# An antibody Fv against ThiS

The target is thiamine biosynthesis protein ThiS from a Gemmatimonadota bacterium.

Target sequence: MVSGNNKIEAMVNGETREIAKGLLVSELLESLELNPLLVVVELNEVIVSRERFSEIEICHGDKVELVHFVGGG

Starting Fv: VH: EVQLVESGGGLVKPGGSLRLSCAASGFTFSGSLMNWVRQAPGKGLEWVGRIDLKIYGYPTDYAAPVKGRFTISRDDSKNTLYLQMNSLKSEDTAVYYCTTLGRRYGDKYEPGYWGQGTLVTVSS VL: QSVLTQPPSVSGAPGQRVTISCTGSSSISLSSYEVYWYQQLPGTAPKLIIYGDDKRPSGVPDRFSASKSGPSASLAITGLQAEDEADYYCQSIDISGIIRMVFGTGTKVTVL

Every structure and binding outcome described here is computed, not measured.

## CDR-H3 and its neighbors

The first mutant is H:I55S+H:G106L+H:Y109V (H: and L: mark the antibody chains, numbered sequentially; target residues have no prefix). H:Ile55 rests against Ile47, H:Gly106 grazes Asn13, and H:Tyr109 skims the target's C-terminal tail. The calculation disfavors it, and no reliable pose emerges to explain why. The starting Fv remains the working design, the base and benchmark for each mutant until another is adopted.

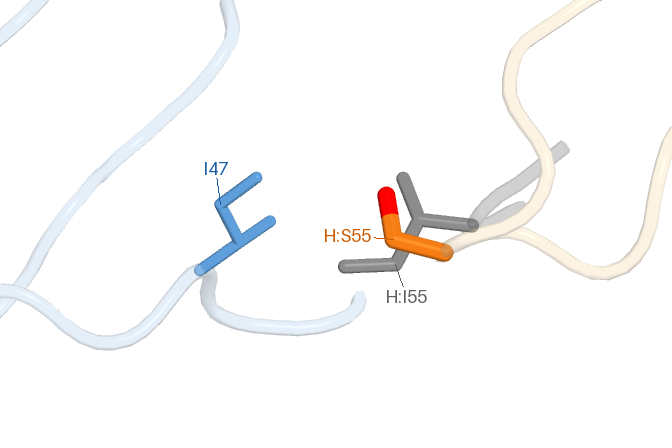
H:I55S near Ile47, with the old side chain gray, the new one orange and target residues blue. Dashes in these pictures mark polar contacts in a single prediction; a bond that most other predictions lack is treated as absent in the text.

In H:L101Y+H:R104D+L:I93V, H:Leu101 starts against Phe69 and Gly72, H:Arg104 against His68 and Val70, and L:Ile93 against Gly71. Predicted binding is about unchanged. H:Tyr101 still meets Phe69, L:Val93 loosens, and H:Asp104 keeps the arginine's main-chain hydrogen bond to His68, suggesting that backbone matters more than charge here.

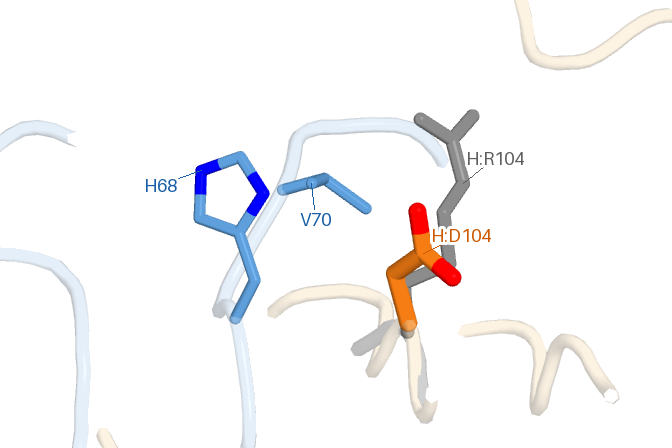
H:R104D beside His68 and Val70.

H:R103P+H:R104D repeats the aspartate and replaces H:Arg103, which lies across Val67 and Phe69. This is a far poorer predicted binder, with no dependable pose. Since the aspartate was tolerated before, proline probably distorts the stretch that pairs with the target.

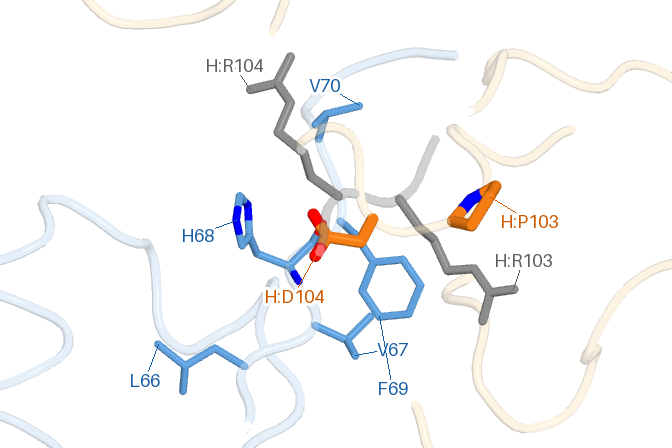
H:R103P+H:R104D overlaid on the earlier pose, along Leu66 to Val70.

H:L101Y+H:G102M+L:I93R revisits the contacts with Phe69, Gly71 and Gly72 and alters H:Gly102, whose backbone bonds to Val70 and Gly72. The model finds it much less likely to bind and cannot place it confidently. Tyrosine was accommodated earlier, so crowding by methionine or arginine is the likelier cause.

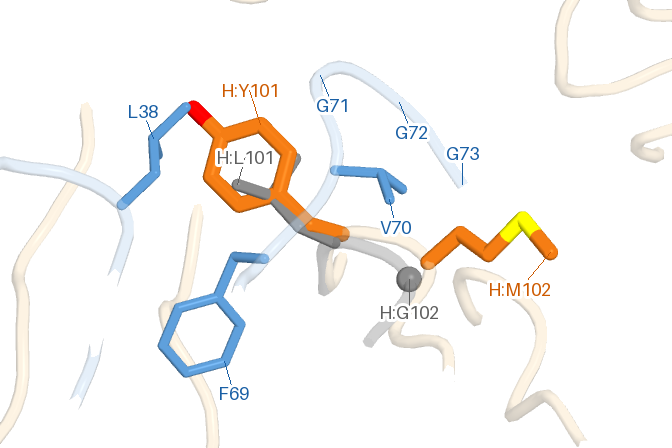
H:G102M+H:L101Y overlaid on the earlier pose, near Leu38 and Phe69 to Gly73.

H:L101A+H:G102L+H:R103A rewrites the segment running along Val67, Phe69, Val70 and Gly72. It is expected to reduce affinity. The pose is uncertain, but shortening the flanking residues plausibly uncovers Phe69 while leucine intrudes between the backbones.

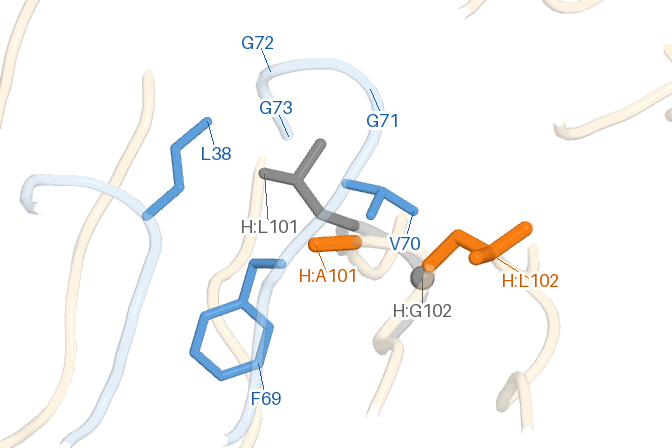
H:G102L+H:L101A near Leu38 and Phe69 to Gly73.

H:G102F+H:Y109L+L:I99F changes the same glycine, the tyrosine skimming the tail, and L:Ile99, which contacts Asn35 and Leu38. The calculation strongly disfavors it and settles on no clear complex. A ring may not fit at H:102, though the other substitutions could contribute.

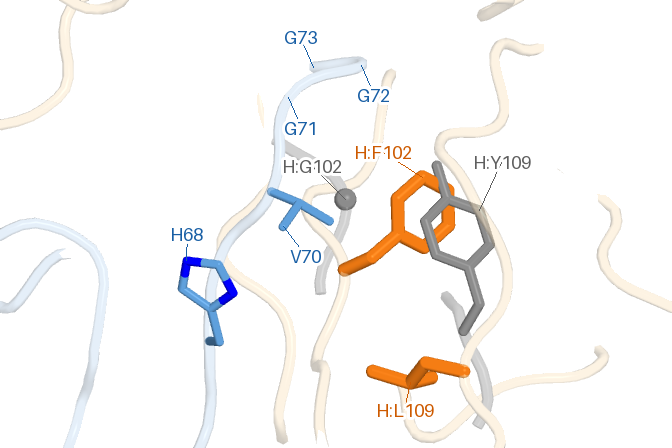
H:G102F+H:Y109L beside His68 and Val70 to Gly73.

H:L53T+H:K108R+L:E34A involves peripheral residues: H:Leu53 brushes Val40, L:Glu34 brushes Val70, and H:Lys108 has no stable partner. It is predicted to diminish binding sharply. No trustworthy pose results, and such light contacts do not explain the loss.

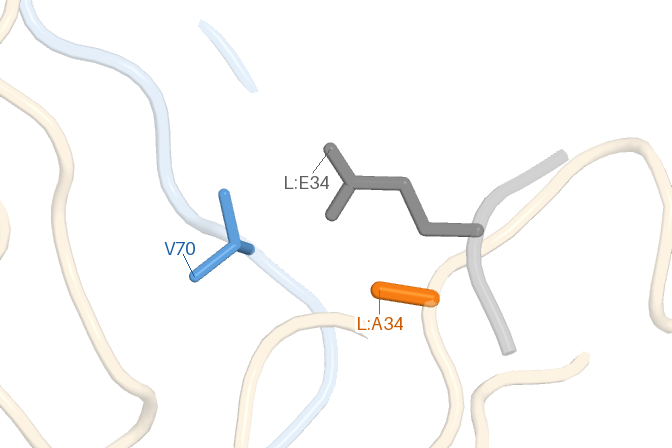
L:E34A near Val70.

H:L101G+H:G102L+H:R103A returns to the segment along Val67 to Gly72, now with glycine first. It is a much poorer predicted binder, again without a credible pose. It differs from the alanine version only at H:101, where extra flexibility may compound the damage.

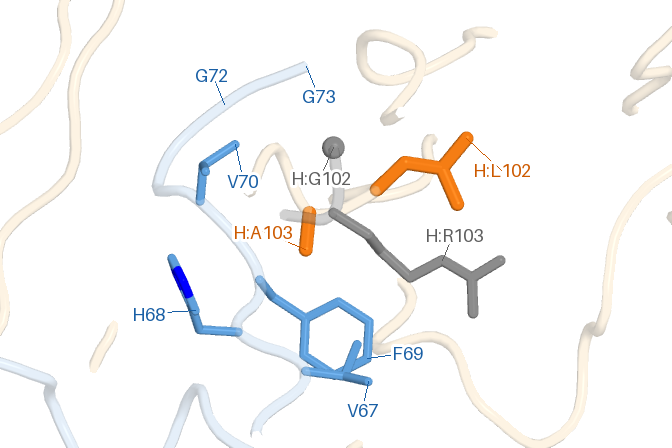
H:G102L+H:R103A overlaid on the earlier pose, near Val67 to Val70, Gly72 and Gly73.

## CDR-H2 and the rim around the tail

H:L53H+L:S92K+L:I93V alters the leucine near Val40, a serine with no lasting target contact, and the isoleucine against Gly71. By the model, it is less likely to bind. Its placement is unresolved, but valine was tolerated before, which points toward the histidine or lysine.

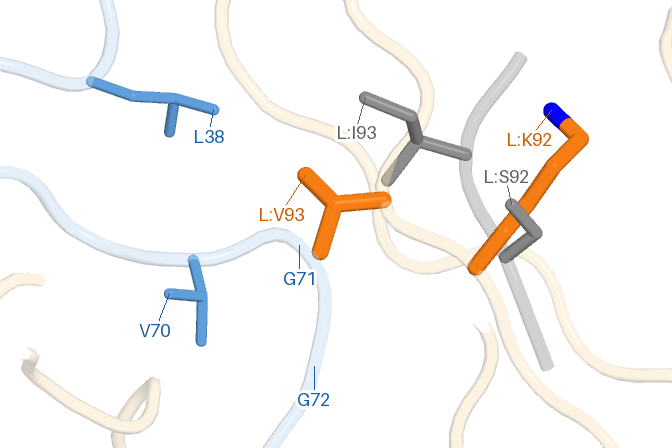
L:I93V+L:S92K overlaid on the earlier pose, near Leu38 and Val70 to Gly72.

In H:D52E+H:Y56W, the original aspartate forms a salt bridge with Arg50, while the tyrosine bonds to the Val39 backbone and leans on Ser49 and Arg50. The pair is strongly favored by the calculation and becomes the working design. H:Glu52 keeps the salt bridge. H:Trp56 gives up the hydrogen bond but spreads over Val39, Val40, Arg50 and Phe69, and H:Leu53 and H:Ile55 join this patch. Broader hydrophobic burial probably helps, although neither substitution is tested alone. Elsewhere, H:Gly112 gains a backbone bond to Gly73.

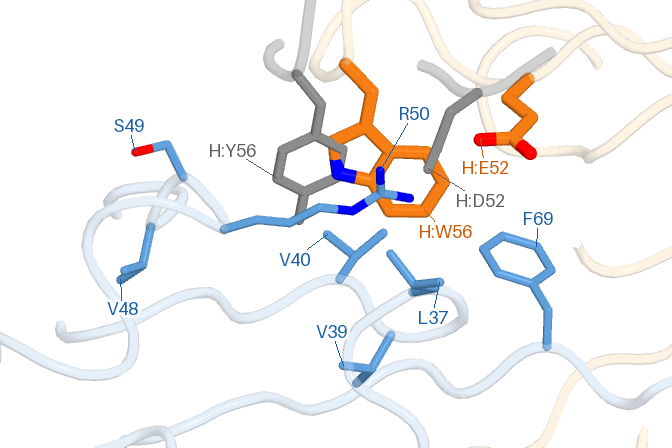
H:Y56W+H:D52E among Val39, Val40, Ser49, Arg50 and Phe69.

H:L33V+H:R103Y+H:Y109D changes the leucine and arginine flanking Phe69, and H:Tyr109, now touching Val70 and bonding to the Gly73 backbone. This combination is expected to reduce affinity. H:Val33 and H:Tyr103 preserve their contacts, but H:Asp109 disengages, so lost cover over Val70 is a reasonable suspect.

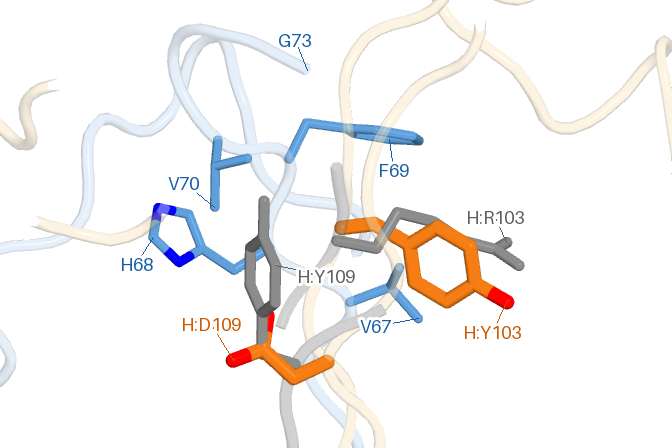
H:R103Y+H:Y109D near Val67 to Val70 and Gly73.

H:S32R+L:Q91S+L:I93T replaces a serine at the edge of Phe69, a glutamine bonded to the Gly71 backbone, and the isoleucine beside Gly71. The model sees little difference in binding, so the working design stays. H:Arg32 remains marginal and both light-chain residues let go. Their contacts seem dispensable, or are offset by new ones such as H:Trp56 with Leu38.

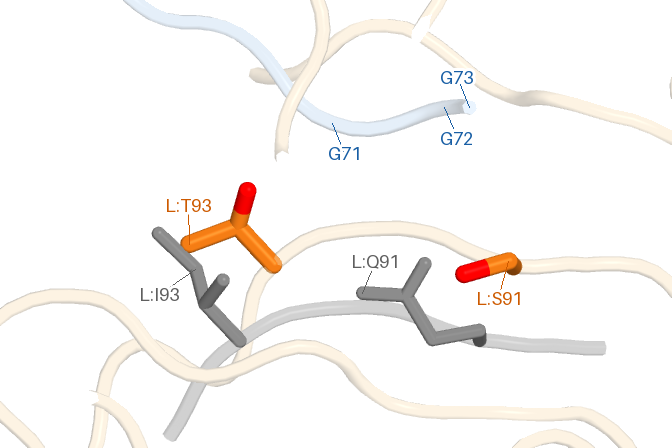
L:Q91S+L:I93T beside Gly71 to Gly73.

## The Glu65 edge and the glycine tail

H:Y105L+H:G112M+L:Y36L replaces H:Tyr105, which lies against Asn13 and bonds to Glu65; H:Gly112, paired with Gly73; and L:Tyr36, which covers Val70 to Gly72 and bonds to Gly71. The mutant is far less likely to bind, by the model. Those hydrogen bonds vanish, as does the one from H:Gly102 to Gly72. H:Leu105 shifts to Val67, H:Met112 meets Gly72, and L:Leu36 loses Val70, so the grip probably weakens at both ends.

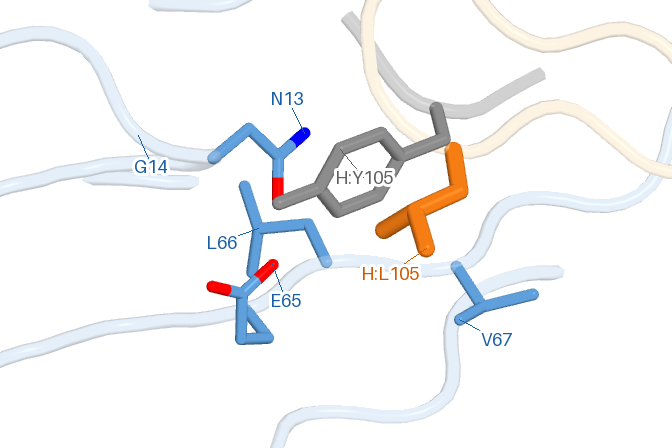
H:Y105L near Asn13, Glu65 and Val67.

H:G31D+H:R103K+L:Y36F involves a glycine grazing Phe69, the arginine over Val67 and Phe69, and the same light-chain tyrosine. It is predicted to boost binding and is adopted as the working design. H:Asp31 stays peripheral, H:Lys103 keeps the arginine's contacts, and L:Phe36 still covers Val70 to Gly72, so the ring seems more important than its hydroxyl. H:Leu101 and L:Glu34 settle against Phe69 and Val70 respectively, but no single cause stands out.

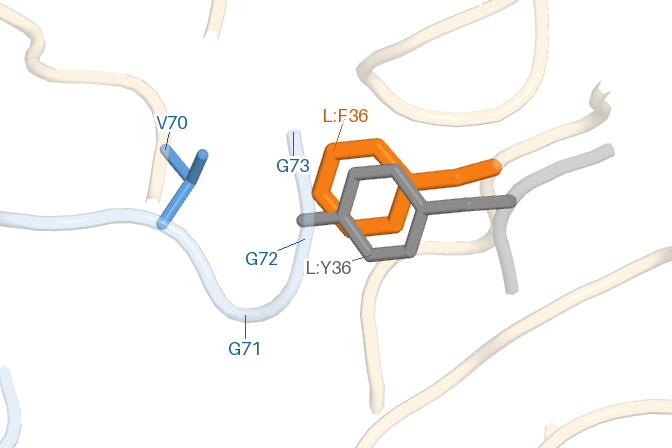
L:Y36F beside Val70 to Gly73.

H:S32P+H:R104Q+H:G112F changes the serine bordering Phe69 and the residues backbone-bonded to His68 and Gly73. The calculation heavily disfavors it, leaving no convincing pose. Because H:104 accepted aspartate, proline's rigidity or phenylalanine's bulk is more suspect than the glutamine.

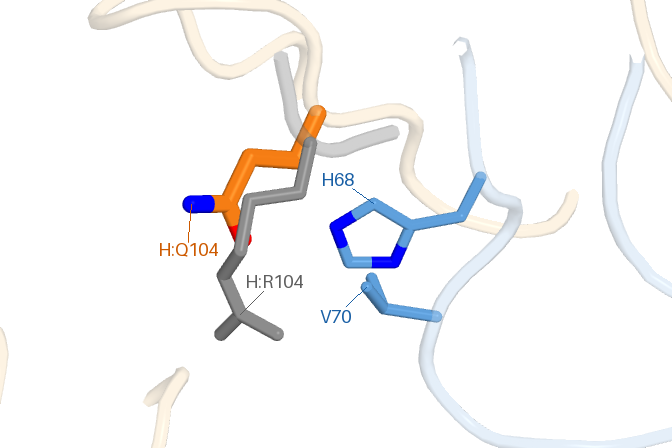
H:R104Q near His68 and Val70.

In H:L33V+H:L101W+L:E34D, both leucines start against Phe69, H:Leu101 also meets Gly72, and the glutamate contacts Val70. This mutant is a better predicted binder and takes over as the working design. H:Trp101 spans Leu38, Phe69, Gly71 and Gly72, H:Val33 retains Phe69, L:Asp34 draws back, and L:Tyr33 gains a bond to Asn35. The broad indole plausibly suits the exposed glycine backbone, though its effect is not isolated.

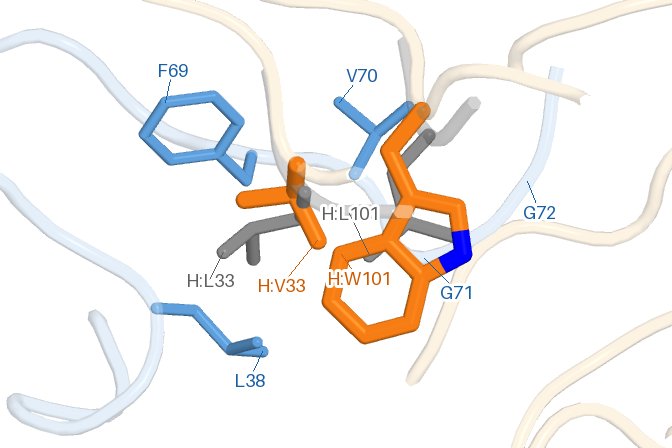
H:L101W+H:L33V near Leu38 and Phe69 to Gly72.

H:Y109W+L:I93N replaces the tyrosine on Val70 and the isoleucine on Gly71. It is predicted to diminish binding. Both contacts persist and L:Asn93 adds a hydrogen bond to Gly71, but the H:Gly112–Gly73 and L:Tyr33–Asn35 bonds disappear. The new bond may not repay that rearrangement.

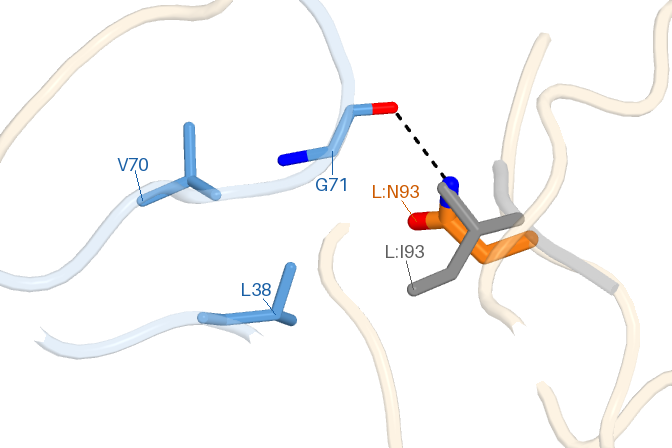
L:I93N near Leu38, Val70 and Gly71.

H:Y105D+H:G112P removes the tyrosine bonded to Glu65 and the glycine paired with Gly73. It is a poorer predicted binder and is set aside. H:Asp105 puts negative charge beside Glu65, probably causing repulsion, while H:Pro112 touches the tail but has no backbone NH to donate.

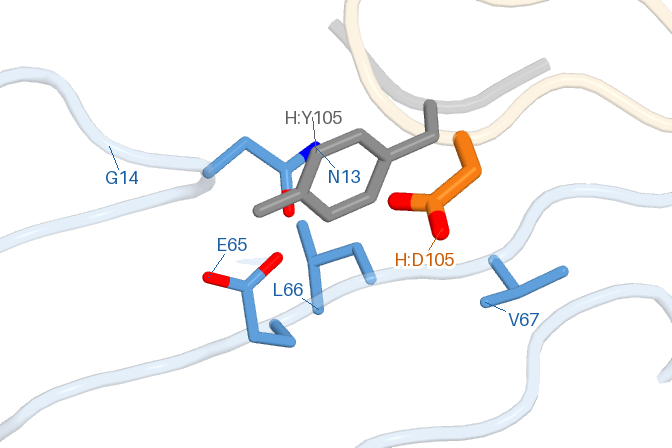
H:Y105D near Asn13, Glu65 and Val67.

## The assembled interface

The best design overall carries H:G31D+H:L33V+H:D52E+H:Y56W+H:L101W+H:R103K+L:E34D+L:Y36F. It is a far better predicted binder than the starting Fv, with a confidently modelled interface.

Final Fv: VH: EVQLVESGGGLVKPGGSLRLSCAASGFTFSDSVMNWVRQAPGKGLEWVGRIELKIWGYPTDYAAPVKGRFTISRDDSKNTLYLQMNSLKSEDTAVYYCTTWGKRYGDKYEPGYWGQGTLVTVSS VL: QSVLTQPPSVSGAPGQRVTISCTGSSSISLSSYDVFWYQQLPGTAPKLIIYGDDKRPSGVPDRFSASKSGPSASLAITGLQAEDEADYYCQSIDISGIIRMVFGTGTKVTVL

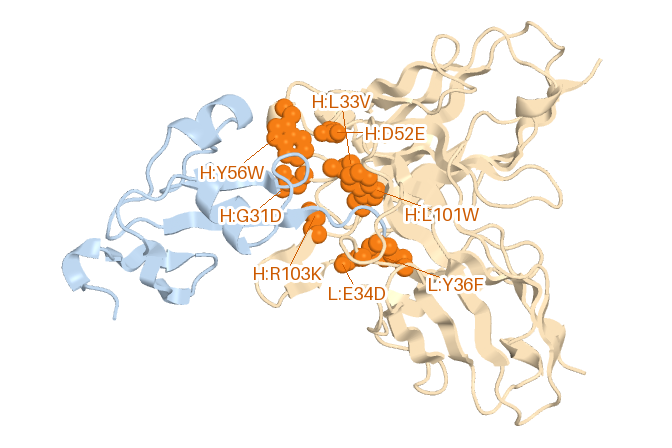
The final complex, with the target pale blue, the binder pale orange and side chains that differ from the start as orange spheres.

The predictions favor a binder that pairs its backbone with His68, Val70 and Gly72 through H:Gly102 and H:104, and buries the surface around Leu38, Val40 and Phe69 under tryptophans at H:56 and H:101. They also favor an acid at H:52 for Arg50, a long side chain at H:103, tyrosine at H:105 for Glu65 and at H:109 for Val70, and an aromatic ring at L:36 over the tail.

They disfavor side chains at H:102 and H:112, proline at H:103, and negative charge next to Glu65, although these were only tested alongside other substitutions. H:Asp107 still sits near the like-charged Glu15, a possible liability that remains untested.